User: The target is Extensin-like C-terminal domain-containing protein.

Target sequence: MKPWLCAAGVELRDAVTTWYPDRRTTSDGWLGDARHAARKSDHNPDSTGCVRAIDIDSRLDSSEGLSVYLADQIRICAKTDKRISYVIHNGMIASRILNFKWRKYSGFNKHTKHIHVSFTKAGDKDGRAFDIPLLGGKI

Starting minibinder: MTKQERLLKMYDAVDAALDELHEADDTSPAAQAIYSALMDMQGAIDKELRADPSFSWDEYIANR

The two are predicted to dock like this:
């Protein structure tokens, strides 16, 4: 079985790269490494090979803090887009389970160097553009 | 089994339970309460692990 990134993940990552073509990508990721392989994670493929998470490096341009705005816009988008499950950045998580309200994230990795986005199964083969202002969407 | 090894096992068990809740797509008040409790537990375990100055998440992850 060969791992593949869900269509929603491909679309979001591609949109970030399109709007910020000179961004840092050092902390980008999608497929889990040894740390993820030891436990259940959306970065690990399911039985069909589908991976339902991406990491987007937090340095989008020369300014600091733009990633905080992007993470919040992803959260707002997720309130009406069922393809997004949760977003983690800077020690905070917004999950569909808690109605995408920011709360303190309990995991050891505070996700300061990247934004973590996990997707639902609805995003497996649905690569429609996300309505995210920093990525060309409506306000 | 050392205390540290036991805490890491507990951390991973809580993390797996959080993953199950995310997959279940259940936003009922009961699921929300369970999710919040699991996150509080995971945070407490992380805090106890970090209280030992010999423990480093970076070293643990690098040596797995």
């Amino acid at each position: 079985m060969k791992p593949w990134l869900c269509a929603a993940g491909v679309e979001l990552r591609d949109a970030v790269t399109t709007w910020y073509p000179d961004r840092r990508t050092t902390s980008d990721g999608w497929l889990g490494d040894a740390r993820h392989a030891a436990r259940k994670s959306d970065h690990n493929p399911d039985s069909t090979g589908c991976v339902r998470a991406i990491d987007i490096d937090s340095r989008l341009d020369s300014s600091e803090g733009l990633s905080v705005y992007l993470a919040d816009q992803i959260r707002i988008c997720a309130k009406t887009d069922k393809r997004i499950s949760y977003v983690i950045h800077n020690g905070m998580i917004a999950s569909r389970i808690l109605n995408f309200k920011w709360r303190k994230y309990s995991g050891f990795n505070k996700h300061t160097k990247h934004i973590h986005v996990s997707f639902t199964k609805a995003g497996d083969k649905d690569g429609r553009a996300f309505d995210i202002p920093l990525l060309g969407g409506k306000i | 089994m050392t205390k540290q090894e036991r805490l890491l096992k507990m951390y991973d068990a809580v993390d797996a339970a959080l993953d199950e809740l995310h997959e279940a797509d259940d936003t009922s008040p009961a699921a929300q309460a369970i999710y919040s409790a699991l996150m509080d537990m995971q945070g407490a375990i992380d805090k106890e692990l970090r209280a030992d100055p010999s423990f480093s998440w970076d070293e643990y992850i690098a040596n797995r």

Expert: Nothing here is measured; all structures and effects on binding are computed predictions.

User: The first design makes D12E and D46N. Binder D12 only grazes target R39, and binder D46 brushes target S106, F108 and K110. Might it be expected to bind more poorly?

Expert: No; it is predicted to bind better and becomes the current lead. E12 has no lasting contact, while N46 skims target S106, G107 and F108. These faint contacts don't explain the gain or single out either change.

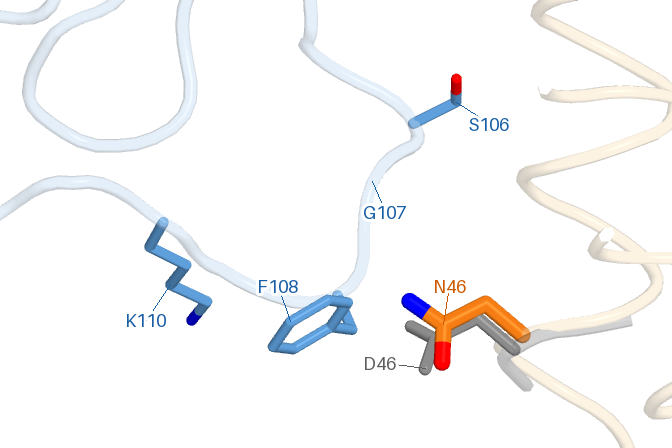
D46N with target S106, G107, F108 and K110; the old side chain is gray, the new orange and the target blue. Each close-up shows one of several predicted models, with close polar atoms joined by dashes; the text goes by what most predictions agree on, which may be fewer bonds.

User: In binder helix 2, Q32 hydrogen-bonds to target I97's backbone and rests against I97 and L98; binder M39 lies against target R103, Y105 and S106. With Q32F and M39Q, is predicted binding tightened or loosened?

Expert: Greatly loosened, by the look of the prediction. No reliable bound arrangement emerges. Phenylalanine cannot make glutamine's hydrogen bond, but either change could be responsible.

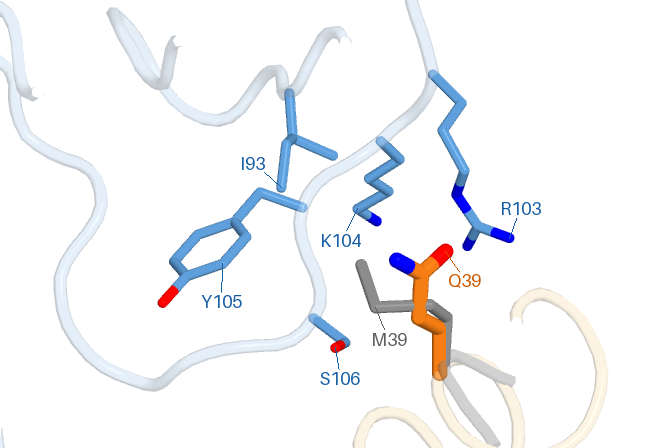
M39Q overlaid on the earlier pose, with target I93, R103, Y105 and S106.

User: Y11, in binder helix 1, hydrogen-bonds to target F108's backbone. Estimate whether Y11H improves, impairs or maintains binding.

Expert: It is predicted to impair binding severely. H11 holds no steady contact, probably being too short to reach that backbone, and new contacts elsewhere don't compensate.

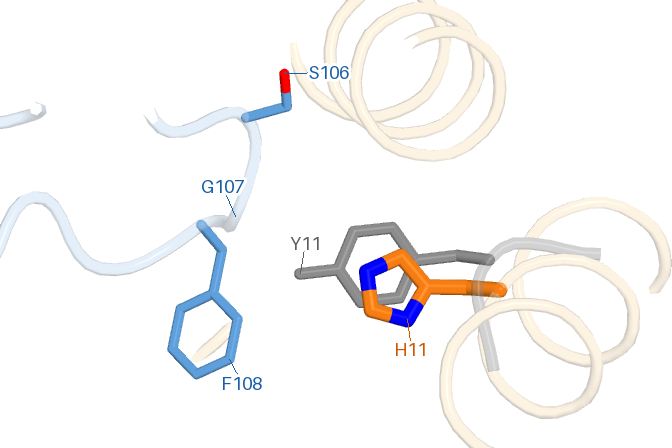
Y11H with target S106, G107 and F108.

User: Binder Y35 lies against target S95, I97 and L98, a helical turn from binder Q32. Say whether Q32M with Y35K should hurt or help.

Expert: The pair is predicted to hurt badly, leaving the binder's placement uncertain. Losing both a hydrogen-bonding amide and an aromatic ring plausibly undoes the fit to this greasy patch.

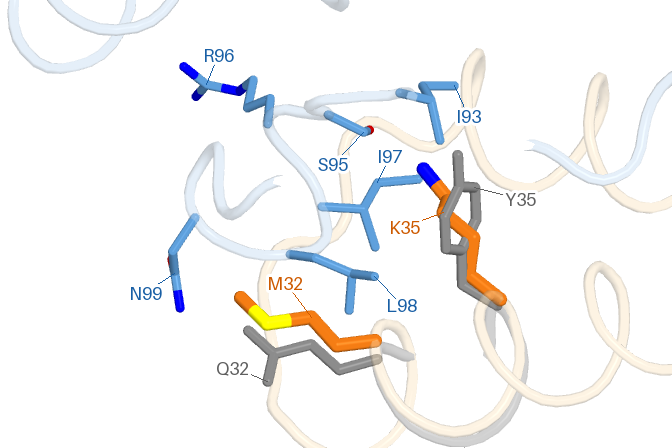
Y35K and Q32M overlaid on the earlier pose, with target S95, I97 and L98.

User: Binder M39 lies along target R103, Y105 and S106, while the binder's terminal R64 has no stable contact. Is M39T with R64T worth pursuing?

Expert: No, predicted binding is worse. T39 hydrogen-bonds to target R103 and T64 to target R39, but binder D40 loses its salt bridge to R103, which may outweigh both.

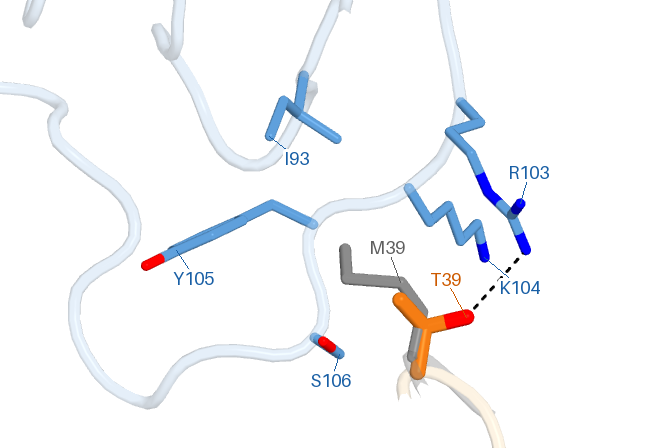
M39T with target I93, R103, Y105 and S106.

User: Binder H22 nestles against target Y86 and I97; binder E12 has no steady partner. Claim: a design with E12D and H22E should bind about as well as the current lead. True or false?

Expert: False; it is predicted to bind far worse. D12 stays unengaged. E22 keeps the Y86 contact, forms a salt bridge with target R39 and hydrogen-bonds to target S95. Those contacts don't explain the drop, though partly burying a charge could be costly.

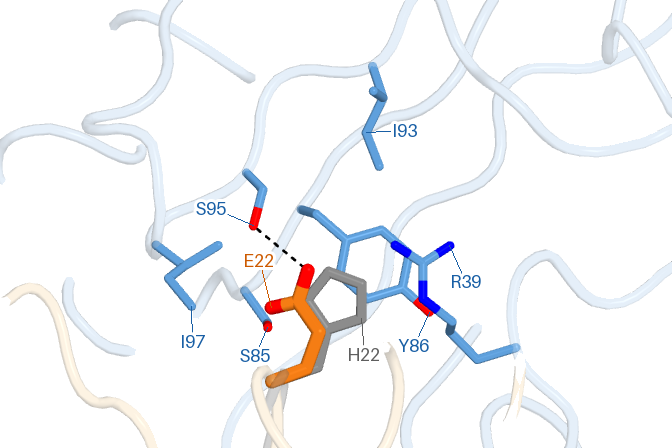
H22E with target R39, Y86, S95 and I97.

User: Y11Q and Y35R replace the binder tyrosines that meet target F108 and the I97 patch. Might poorer binding be expected?

Expert: Yes, far poorer binding is expected, with no dependable pose. This fits the earlier losses on replacing either tyrosine, though the changes' effects cannot be separated.

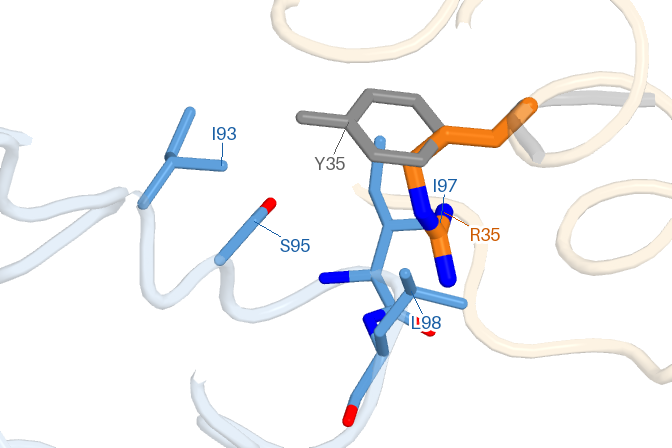
Y35R overlaid on the earlier pose, with target I93, S95, I97 and L98.

User: Q42, in binder helix 2, touches and hydrogen-bonds to target S106. With Q42R, is modelled binding tightened or loosened?

Expert: Tightened, in the prediction, so this becomes the current lead. R42 keeps the hydrogen bond and stretches along target Y105, S106 and G107, suggesting that its length covers this loop better. Binder Y35 also gains a hydrogen bond to target S95.

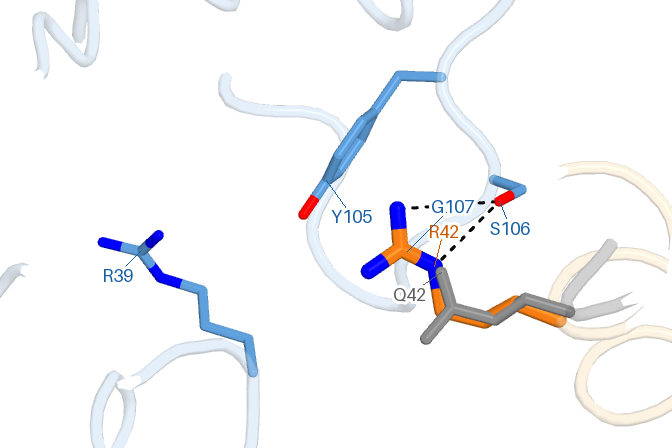
Q42R with target R39, Y105, S106 and G107.

User: D15, in binder helix 1, just brushes target R39. Is D15E likely to improve, impair or maintain binding?

Expert: The prediction is impaired binding. E15 forms a salt bridge with R39, but binder M39 and D40 lose contacts with target R103, and binder Y35 its bond to target S95. The longer side chain may shift helix 2's seating.

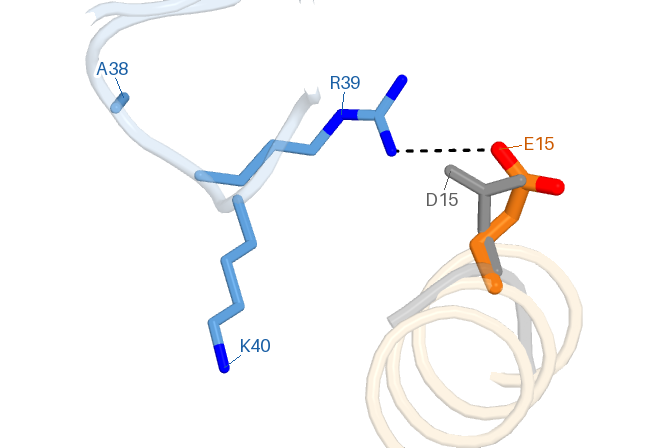
D15E with target A38, R39 and K40.

User: Binder L21 and A31 each graze target I97. Should L21W with A31L hurt or help?

Expert: They are expected to hurt greatly. No convincing complex emerges, so crowding by two larger side chains is only a guess.

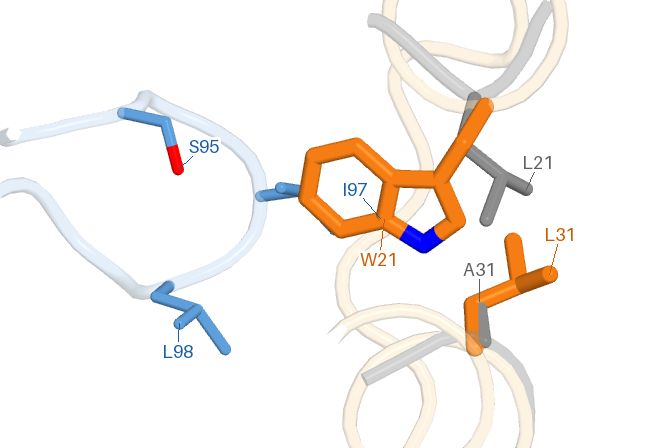
L21W and A31L overlaid on the earlier pose, with target S95, I97 and L98.

User: Binder loop residue D25 has no lasting contact, and A31 skims target I97. Is D25E with A31M worth pursuing?

Expert: Yes, it is predicted to bind better and becomes the current lead. E25 only brushes target R96, and M31 target I97. However, binder A24's backbone now hydrogen-bonds to R96 and binder T27 meets I97, so the pair may help settle the binder's loop.

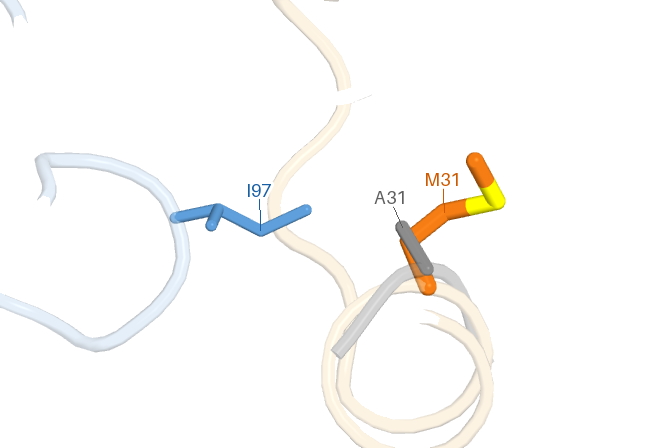
A31M with target I97.

User: Binder S36 lightly touches target L98 and R103. Claim: S36V leaves predicted binding about equal. True or false?

Expert: False; predicted binding is worse. V36 sits against L98, but binder M39 loses contact with target I93, R103 and Y105. A branched side chain may disturb the neighboring fit.

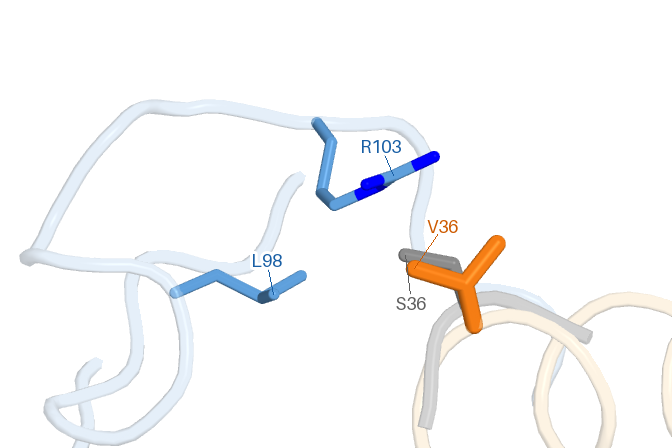
S36V with target L98 and R103.

User: Binder D15 now forms a salt bridge with target R39, and binder E23 with target K40, close to the target's like-charged D42. Might D15E with E23A be expected to bind more poorly?

Expert: Yes, poorer binding is expected. E15 only grazes target R39 and Y105, and A23 makes no steady contact. The lost salt bridges may matter, but D15E is also unfavorable alone, so E23A's share is unclear.

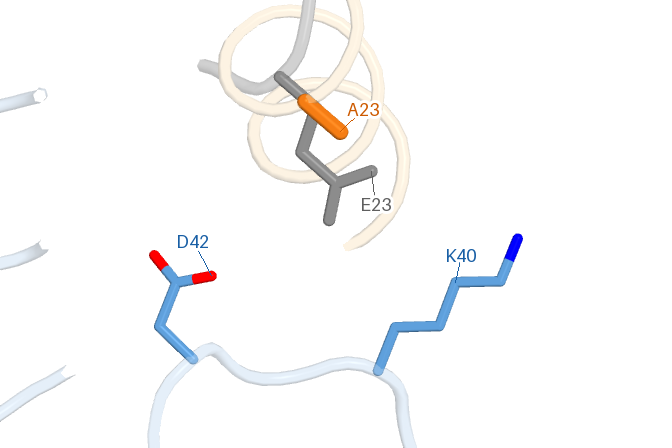
E23A with target K40 and D42.

User: Binder H22 rests on target Y86, and binder S36 skims target L98 and R103. Do H22G and S36I tighten or loosen predicted binding?

Expert: They loosen it sharply in the prediction. G22's backbone hydrogen-bonds to target S85 and I36 meets L98, but polar links to target K40, S95 and R96 disappear. Glycine removes a ring and may destabilize helix 1, while isoleucine repeats valine's branching.

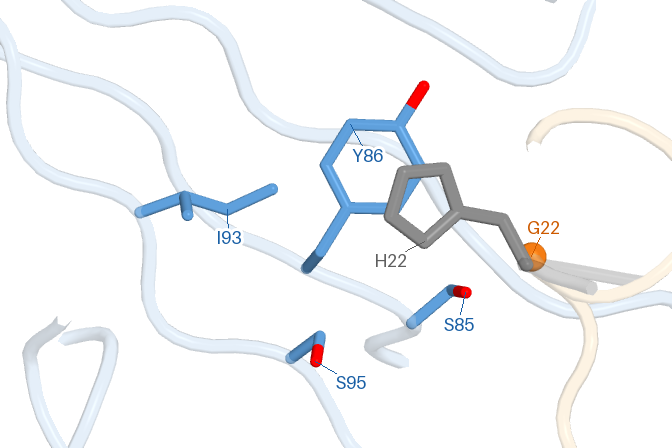
H22G with target S85, Y86, I93 and S95.

User: Binder M39 contacts target I93, R103, Y105 and S106; I61, in binder helix 3, touches target F108. Estimate whether M39S with I61V improves, impairs or maintains binding.

Expert: It is predicted to roughly maintain binding, and the current lead stays. V61 still reaches F108, while S39 hydrogen-bonds to S106 through both side chain and backbone, perhaps offsetting the lost packing.

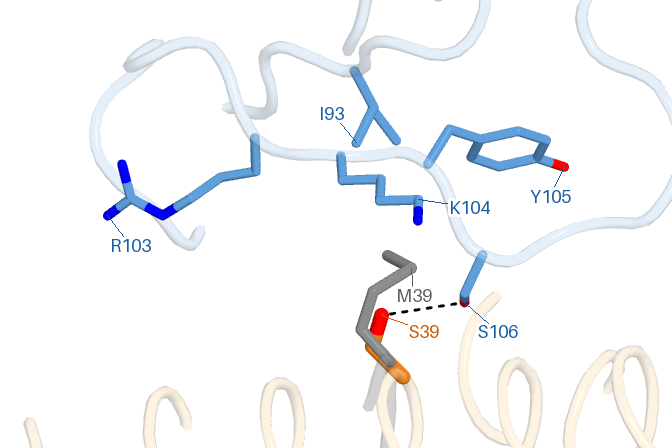
M39S with target I93, R103, Y105 and S106.

User: Binder E12 grazes target R39, and binder R42 spans target Y105 to G107. Say whether E12A with R42P should hurt or help.

Expert: They are predicted to hurt severely. A12 has no stable contact, and P42 scarcely reaches target S106 and G107. Proline is the likelier cause, since it removes arginine's contacts and can distort a helix.

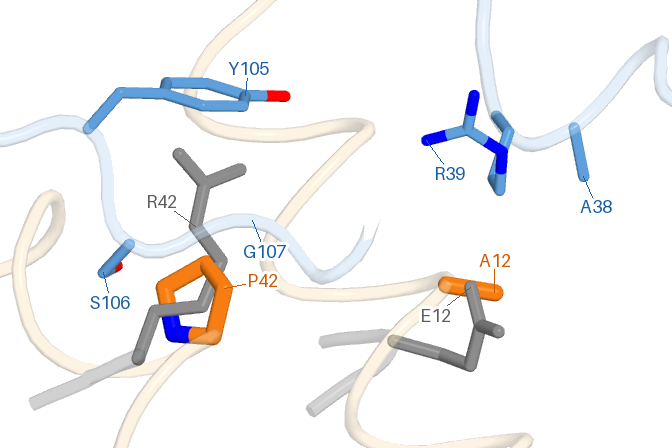
R42P and E12A with target R39, Y105, S106 and G107.

User: Binder R42 covers that same loop, while binder R64 lies against target R39 despite their like charges. Is R42Q with R64E worth pursuing?

Expert: No, it is predicted to bind worse. Q42 holds only target S106, and E64 brushes target A38 and R39 without forming a salt bridge. Reversing the favorable Q42R probably contributes.

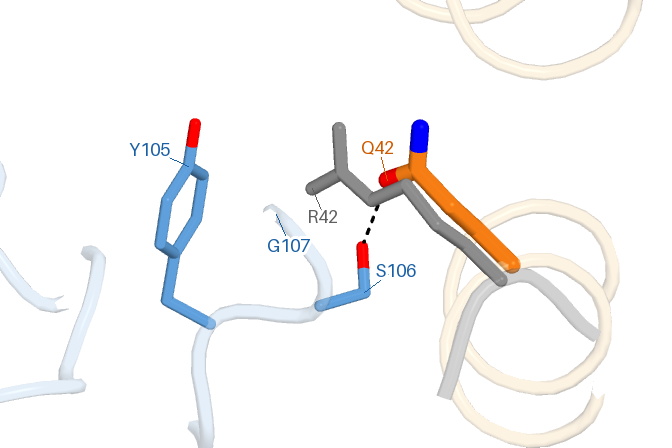
R42Q with target Y105, S106 and G107.

User: Which design comes out best overall?

Expert: The one carrying D12E, D25E, A31M, Q42R and D46N. It is predicted to bind far better than the start, with a confidently modelled interface.

Its sequence: MTKQERLLKMYEAVDAALDELHEAEDTSPAMQAIYSALMDMRGAINKELRADPSFSWDEYIANR

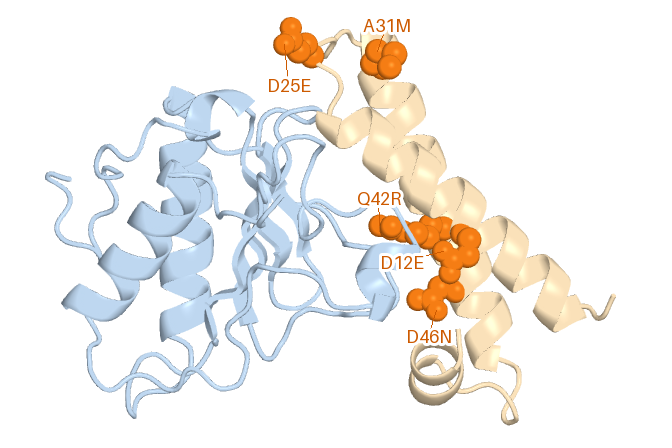
The final complex, with the target pale blue, the binder pale orange and changed side chains as orange spheres.

User: What does this target want from a binder?

Expert: The predictions favor engaging two target stretches. At Y105 to F108, they favor a long, hydrogen-bonding arginine at binder position 42 and a tyrosine at 11 that reaches F108's backbone; single changes support both. Binder R50, W57 and I61 also meet F108.

At target S95 to L98, they favor keeping binder Q32's amide and Y35's ring, with binder H22 against nearby target Y86, though this evidence comes from paired changes. Acidic binder residues complement the target's positive charges: D15 with R39, E20 and E23 with K40, and D40 with R103. Binder position 39 accepts methionine or, alongside I61V, serine.

The predictions disfavor lengthening binder D15 or placing valine at 36. Less certainly, they disfavor proline at 42, glycine or glutamate at 22, and enlarging 21 and 31 together. A new local contact often comes with losses elsewhere, so judge each change across the whole interface.